Biochemist: The target is a GCN5 family acetyltransferase from Comamonadaceae: MDFQIRRATANDAPEVALLTRAAYAKWVPVIGREPLPMKADYETAVREHLVDLLHVDGVLAGLVEMIPEPQWLLIENLAVAPAFQGRGCARILLAQAEQTAKALQLQGLRLYTNKQFASNVDLYLHHGFAVDREEPFMGGFTVYMRKPLAPDNGPPVALD

The starting minibinder is: MNPLRRMARYLGGDPEFRRLLRRYQREFRRRGLSDEDDPEYQRLARLYEADIRFELGYFFYAV

Here is the predicted structure of the unmutated complex.
């Protein structure tokens, strides 16, 4: 199997939206609504955020949407097409996010998650994230997670 | 940029997001917080960002 990663451009926005809706559909019965990634404006998101696409044997399999912050790269959206789920695509996409953070000379990756869904926390722990802190929030806890990069971030690499 | 302003750029078309944003804008006013550089404003904006992500299911991943 060959995989390829490339940066999304404006022409990709419809397919980004379709992939995201397909990937998140399983959560609708769990939370009783369409989760917010299914409703985002991906024409705006692709223009203003860093969206990398993963193709496996020429088929779009997943994406990672990243927002650079002053010290950390925020993982905004991580979506894998249903046919490719459970086959290691998340690891490939998170490795791409690490390379992106290194190229931008950021401290590492960060994200928010919900303690109520322990499998989500365990997934990121498995991928080398650590809990930074927890904050009480409206009957639950927001879990702030981050994955620091090595102190010597390697050589700068131009993205684009 | 204020995280609530950033989110509004790509999430502002969703009526549920707009309803929550308006609620938090009223809460800022009720607390007398209008300066986005005020540390208390910044603390609450981060909490309200997390609230929106929690309420509307944005932090899920689909792998």
């Amino acid at each position: 199997m060959d995989f390829q990663i490339r940066r999304a451009t404006a022409n990709d926005a419809p397919e980004v939206a379709l992939l995201t809706r397909a990937a998140y559909a399983k959560w609708v019965p769990v939370i009783g609504r369409e989760p917010l990634p299914m409703k985002a404006d991906y024409e705006t998101a692709v223009r203003e955020h860093l969206v990398d696409l993963l193709h496996v044997d020429g088929v779009l399999a997943g994406l990672v949407e990243m927002i650079p912050e002053p010290q950390w790269l925020l993982i905004e959206n991580l979506a894998v097409a249903p046919a490719f789920q459970g086959r290691g695509c998340a690891r490939i996409l998170l490795a791409q996010a690490e390379q992106t953070a290194k190229a931008l000379q950021l401290q590492g990756l960060r994200l928010y998650t919900n303690k109520q869904f322990a499998s989500n926390v365990d997934l990121y722990l498995h991928h080398g994230f650590a809990v930074d802190r927890e904050e009480p929030f409206m009957g639950g806890f927001t879990v702030y997670m981050r994955k620091p990069l090595a102190p010597d971030n390697g050589p700068p690499v131009a993205l684009d | 940029m204020n995280p609530l302003r950033r989110m509004a750029r790509y999430l502002g078309g969703d009526p549920e997001f707009r309803r929550l944003l308006r609620r938090y804008q009223r809460e800022f006013r009720r607390r007398g917080l209008s300066d986005e550089d005020d540390p208390e404003y910044q603390r609450l904006a981060r909490l309200y960002e997390a609230d929106i992500r929690f309420e509307l299911g944005y932090f899920f991943y689909a792998v």

Structural biologist: Nothing here has been made or tested; all structures and binding effects are computed.

Biochemist: Would L11I, in helix 1, be a step backward?

Structural biologist: Yes, predicted binding worsens. Isoleucine still meets target L36 and A40, but binder F54 and Y61 each lose a contact. Branching nearer the backbone may subtly shift the fit.

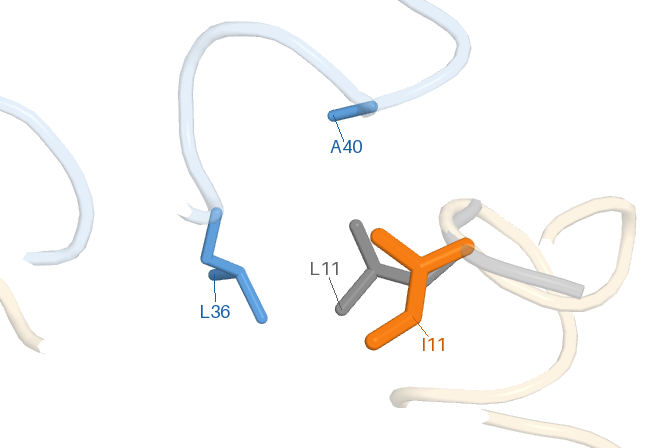
L11I beside target L36 and A40, with the old side chain gray, the new orange and target residues blue. Here and below, any dashes link polar atoms that lie close in one sampled model; a bond that most other predictions lack is treated as absent in the text.

Biochemist: Would Y10H, L56V and Y61V together be a gain or a loss?

Structural biologist: A large predicted loss, with no reliable placement. Originally, Y10 hydrogen-bonds to target E76, L56 rests against target L36, and Y61, in the tail after helix 3, contacts target N120, L123 and Y124. All three shrink, so blame can't be assigned.

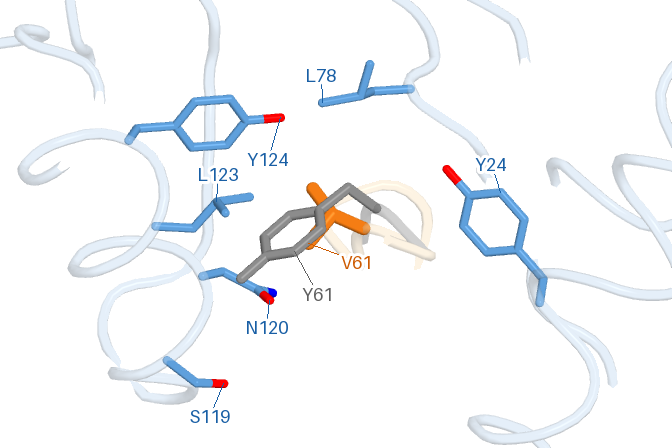
Y61V with target N120, L123 and Y124.

Biochemist: With E49V, I52R and Y58R, would binding remain the same?

Structural biologist: No, it is predicted to fall sharply, leaving the pose uncertain. Helix 3's E49 and the tail's Y58 normally hydrogen-bond to target Y112 and E76, respectively, while I52 grazes target L36. Losing those polar partners may matter.

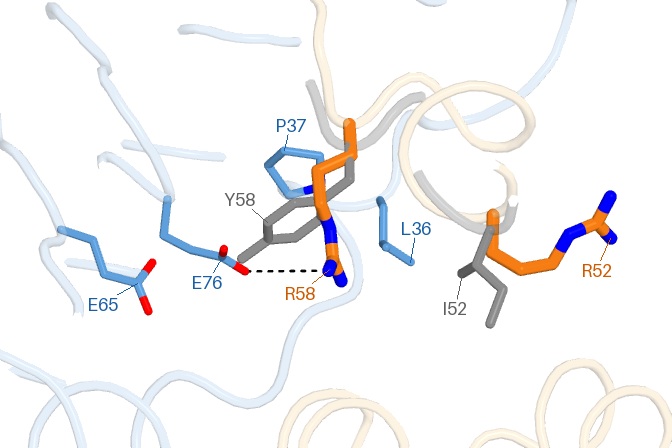
Y58R and I52R with target L36, P37 and E76.

Biochemist: Does R9L, in helix 1, help or hurt?

Structural biologist: It hurts, by prediction. Arginine forms a salt bridge with target E48; leucine cannot, and only brushes target T44.

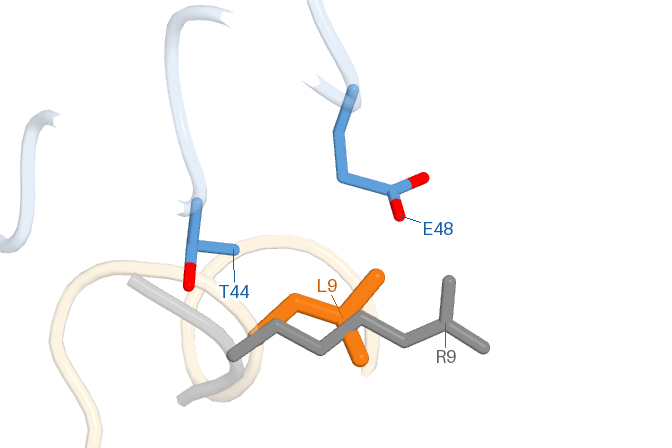
R9L with target T44 and E48.

Biochemist: Would G57E with Y58H, in the tail, set the binder back?

Structural biologist: Yes, modelled binding weakens. Glutamate reaches target I31, where glycine only skims the surface. Histidine keeps the hydrogen bond to target E76 but loses tyrosine's packing there. Either substitution could be responsible.

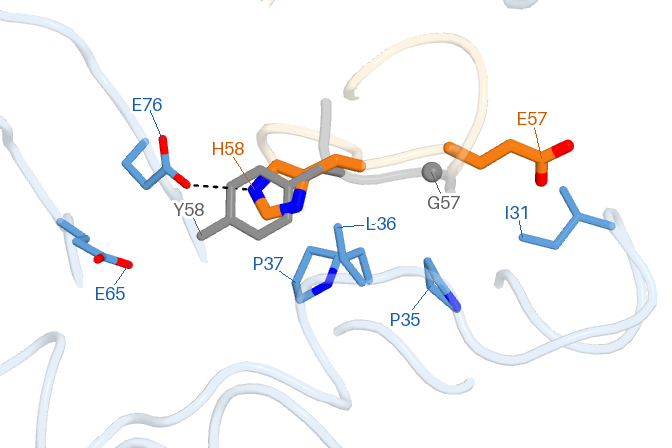
Y58H and G57E with target I31, L36, P37 and E76.

Biochemist: Are L56I and F59N a gain or a loss?

Structural biologist: A predicted loss. Isoleucine preserves helix 3's backbone hydrogen bond and packing with target L36. In the tail, asparagine keeps target T113 and N114 but loses Y112, so the missing aromatic ring is a plausible cause.

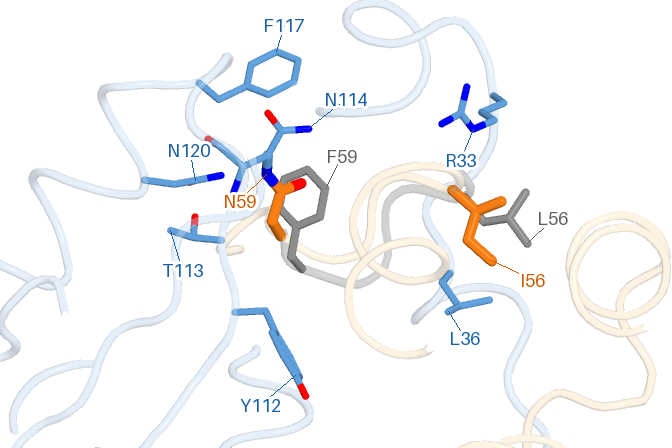
F59N and L56I with target L36, Y112, T113 and N114.

Biochemist: Would binding hold steady with E49Y, R53W and L56W in helix 3?

Structural biologist: No, computed binding drops steeply, and no convincing complex emerges. R53's salt bridge to target E76 becomes impossible, and three bulky rings may crowd the surface around target Y112 and L36.

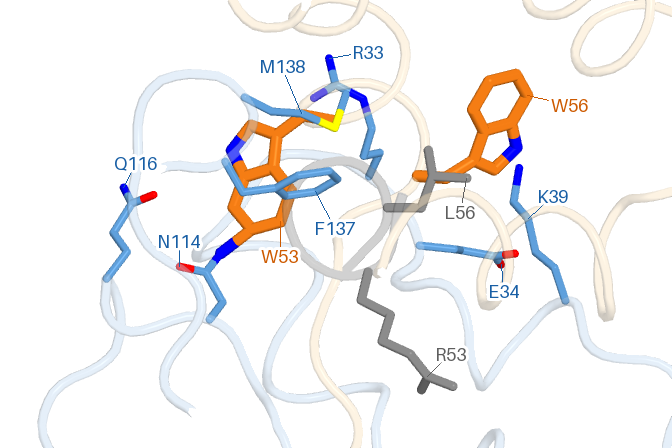
L56W and R53W with target R33, K39, N114 and F137.

Biochemist: Do Y10S, D14Y and Y58T help or hurt?

Structural biologist: They hurt badly in the prediction, which finds no dependable pose. Both tyrosines that hydrogen-bond to target E76 disappear, along with the charge that pairs loop residue D14 with target K39.

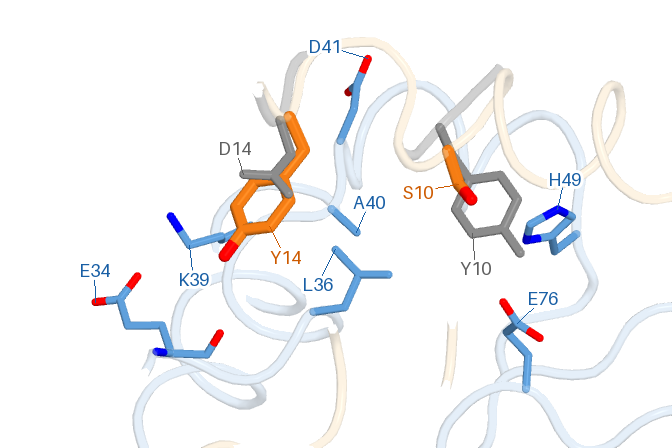
Y10S and D14Y, laid onto the earlier design's pose, with target K39, D41 and E76.

Biochemist: Would F60R, in the tail, be a step backward?

Structural biologist: Yes, expected binding worsens. Arginine retains target W27, I31 and F117 and the backbone hydrogen bond to target Y24, but stops packing against that ring. These greasy surroundings probably suit a charge poorly.

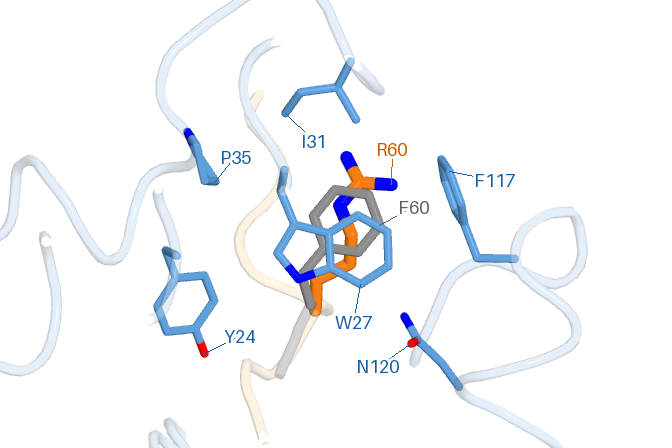
F60R with target Y24, W27, I31 and F117.

Biochemist: Gain or loss for E49H, D51L and F54L in helix 3?

Structural biologist: A large predicted loss, without a trustworthy pose. In the incumbent, E49 engages target Y112, D51 meets target F137, and F54 lies against target N114 and F137. Their contributions can't be separated.

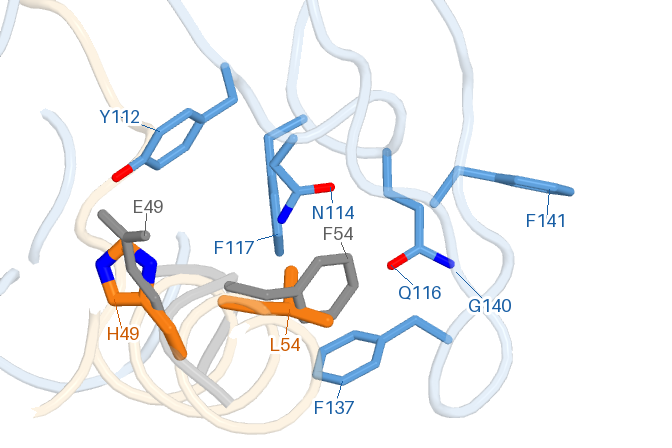
F54L and E49H with target Y112, N114 and F137.

Biochemist: If R46E and F60T were the only differences, would binding remain the same?

Structural biologist: Yes, about the same by prediction. In helix 3, glutamate turns a repulsion from target R110 into a salt bridge. Threonine leaves the target W27 patch and hydrogen-bonds with target Y112 and Y124, while binder F54 loses contacts. Gains and losses may cancel, and the incumbent stays.

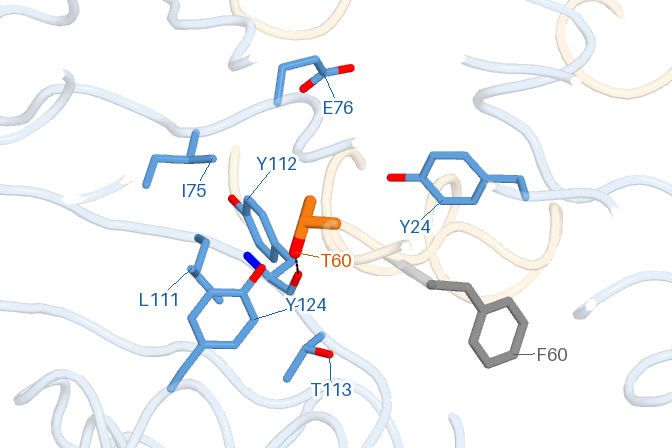
F60T, with the old binder laid onto the new pose, near target E76, Y112 and Y124.

Biochemist: Does Y10K, in helix 1, help or hurt?

Structural biologist: It hurts in the model. Lysine makes salt bridges with target E65 and E76 but loses packing against target T44, H49 and E76. Charge pairing apparently can't replace the ring's fit.

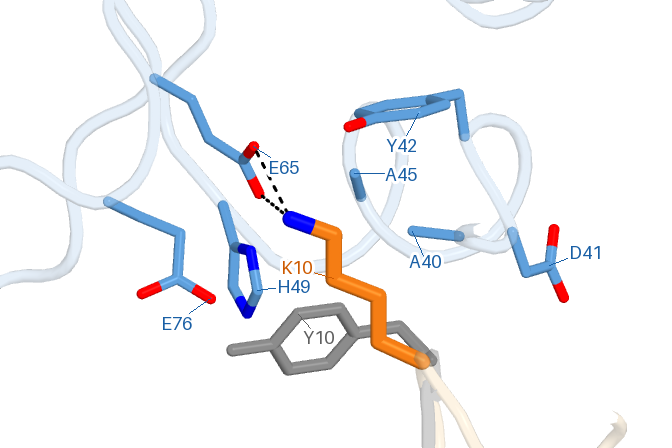
Y10K with target H49, E65 and E76.

Biochemist: Would L47R, in helix 3, be a step backward?

Structural biologist: No, a predicted step forward, and it becomes the incumbent. Leucine just grazes target E135 and arginine finds no stable partner, so direct contacts don't explain it. Elsewhere, binder F54 gains target G140 and T142, while F60 loses target Y24.

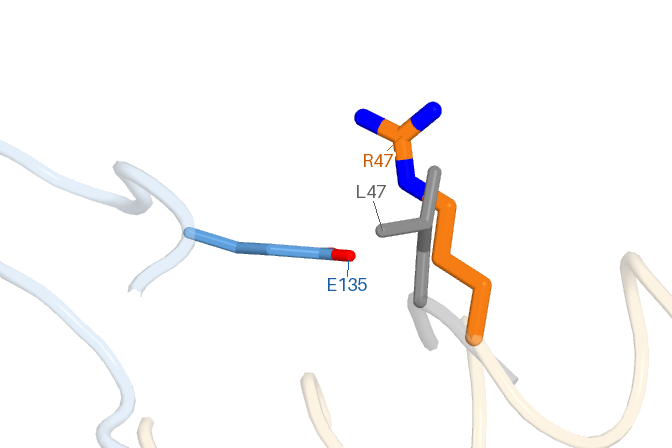
L47R near target E135.

Biochemist: Would adding D51Q and F60P be a gain or a loss?

Structural biologist: A predicted gain, and both carry forward. Glutamine keeps helix 3's contact with target F137. The incumbent's F60 now lies against target L111, Y112 and Y124; proline nestles among target I75, N77, L78 and L111, with a backbone hydrogen bond to Y124. Its compact ring may seat the tail better, though neither substitution is isolated.

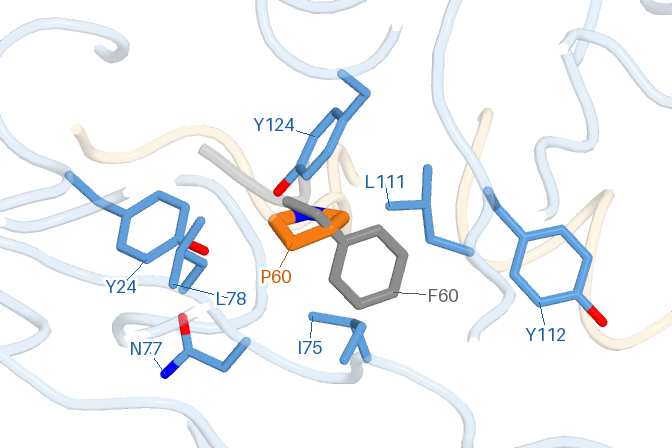
F60P with target I75, N77, L78, L111 and Y124.

Biochemist: With S34R, R46E and G57A added, would binding remain the same?

Structural biologist: No, it is predicted to increase, and all three are kept. Loop position 34 makes no lasting contact either way. R46E removes repulsion from target R110, though also a salt bridge to target E69. Alanine settles against target P35, which glycine only brushes, and binder P60 gains a backbone hydrogen bond to target N120. Credit can't be divided.

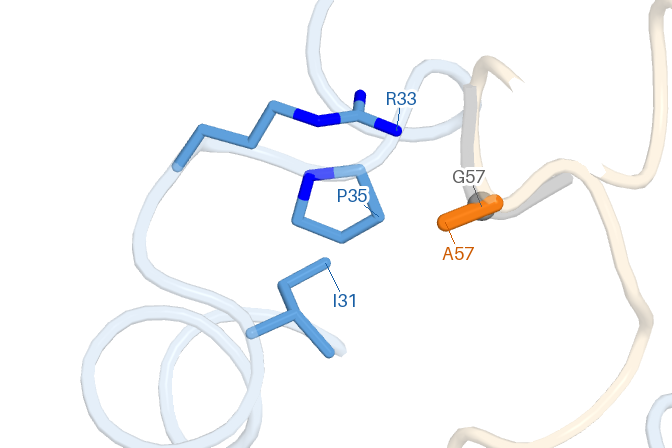
G57A with target I31, R33 and P35.

Biochemist: Does A50S, in helix 3, help or hurt?

Structural biologist: Neither, by prediction, so it isn't adopted. Serine trades alanine's contact with target Y112 for one with Y144 and a hydrogen bond to T142. Binder F54, F59 and P60 each lose a contact, perhaps offsetting that bond.

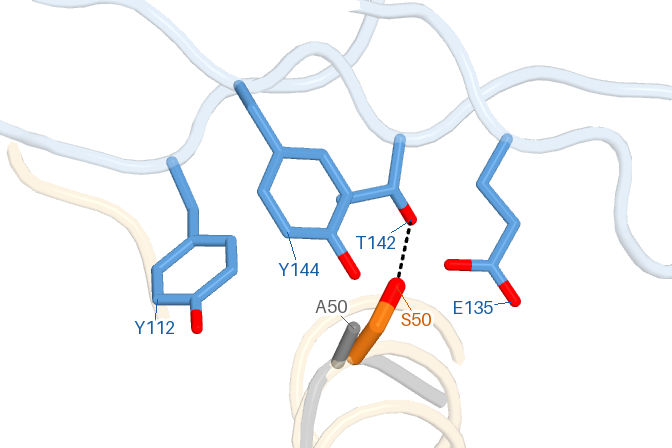
A50S with target Y112, T142 and Y144.

Biochemist: Would E49S, Q51M and L56F, in helix 3, be a step backward?

Structural biologist: Yes, predicted binding worsens greatly. Methionine keeps target F137 and phenylalanine adds target R33, but serine loses the hydrogen bond to target Y112, and binder F59 slips off target Y112 and N114. Weakened support around Y112 is one plausible cause.

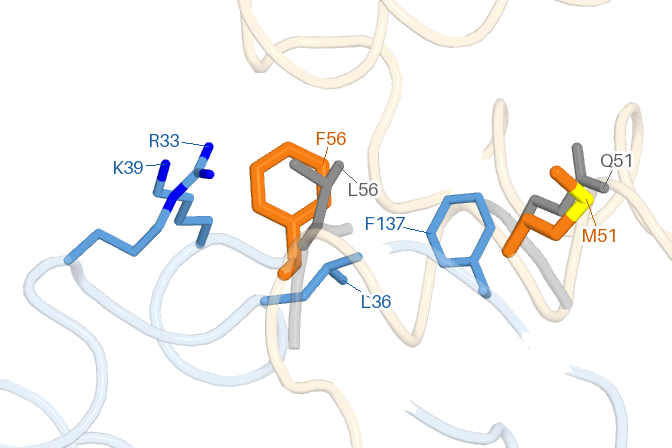
L56F and Q51M with target R33, L36 and F137.

Biochemist: Are Q51M and A57G a gain or a loss?

Structural biologist: A predicted loss. Methionine again contacts target F137, but glycine gives up firm contact with target P35, and binder P60 loses its bond to target N120. That fits alanine steadying the tail, although Q51M may contribute.

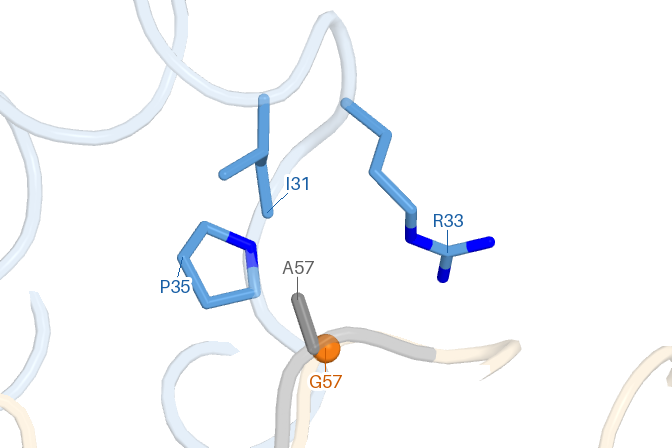
A57G with target I31, R33 and P35.

Biochemist: Which design comes out best?

Structural biologist: The one carrying S34R, R46E, L47R, D51Q, G57A and F60P. It is predicted to bind far better than the start, with a confidently modelled interface in which R47 does form a salt bridge with target E135: MNPLRRMARYLGGDPEFRRLLRRYQREFRRRGLRDEDDPEYQRLAERYEAQIRFELAYFPYAV

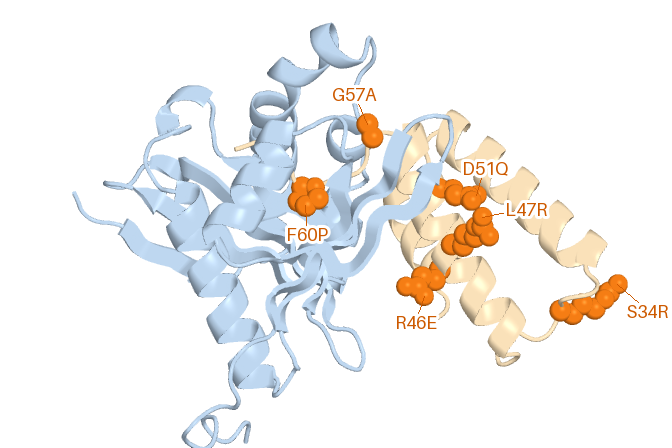
The final complex, with the target pale blue, the binder pale orange and side chains differing from the start as orange spheres.

Biochemist: What does this target want from a binder?

Structural biologist: In helix 1, the predictions favor arginine at 9 for target E48, tyrosine at 10 for target E76, and leucine at 11 against target L36 and A40.

In helix 3, they favor arginine at 47. The best design also keeps E49 bonded to target Y112, R53 paired with target E76, an aromatic F54 beside target F137, and L56 against target L36, though the evidence for these comes from combined substitutions.

With the same caveat, the tail appears to suit small, conformationally restricted residues at 57 and 60, alanine and proline, and aromatic rings at 58, 59 and 61. Its A62 and V63 anchor to target L78 and V80 but are never varied.

The predictions argue against lysine at 10, arginine at 60, isoleucine at 11, losing the charge at 9, and replacing several anchors at once. An added salt bridge need not repay lost packing.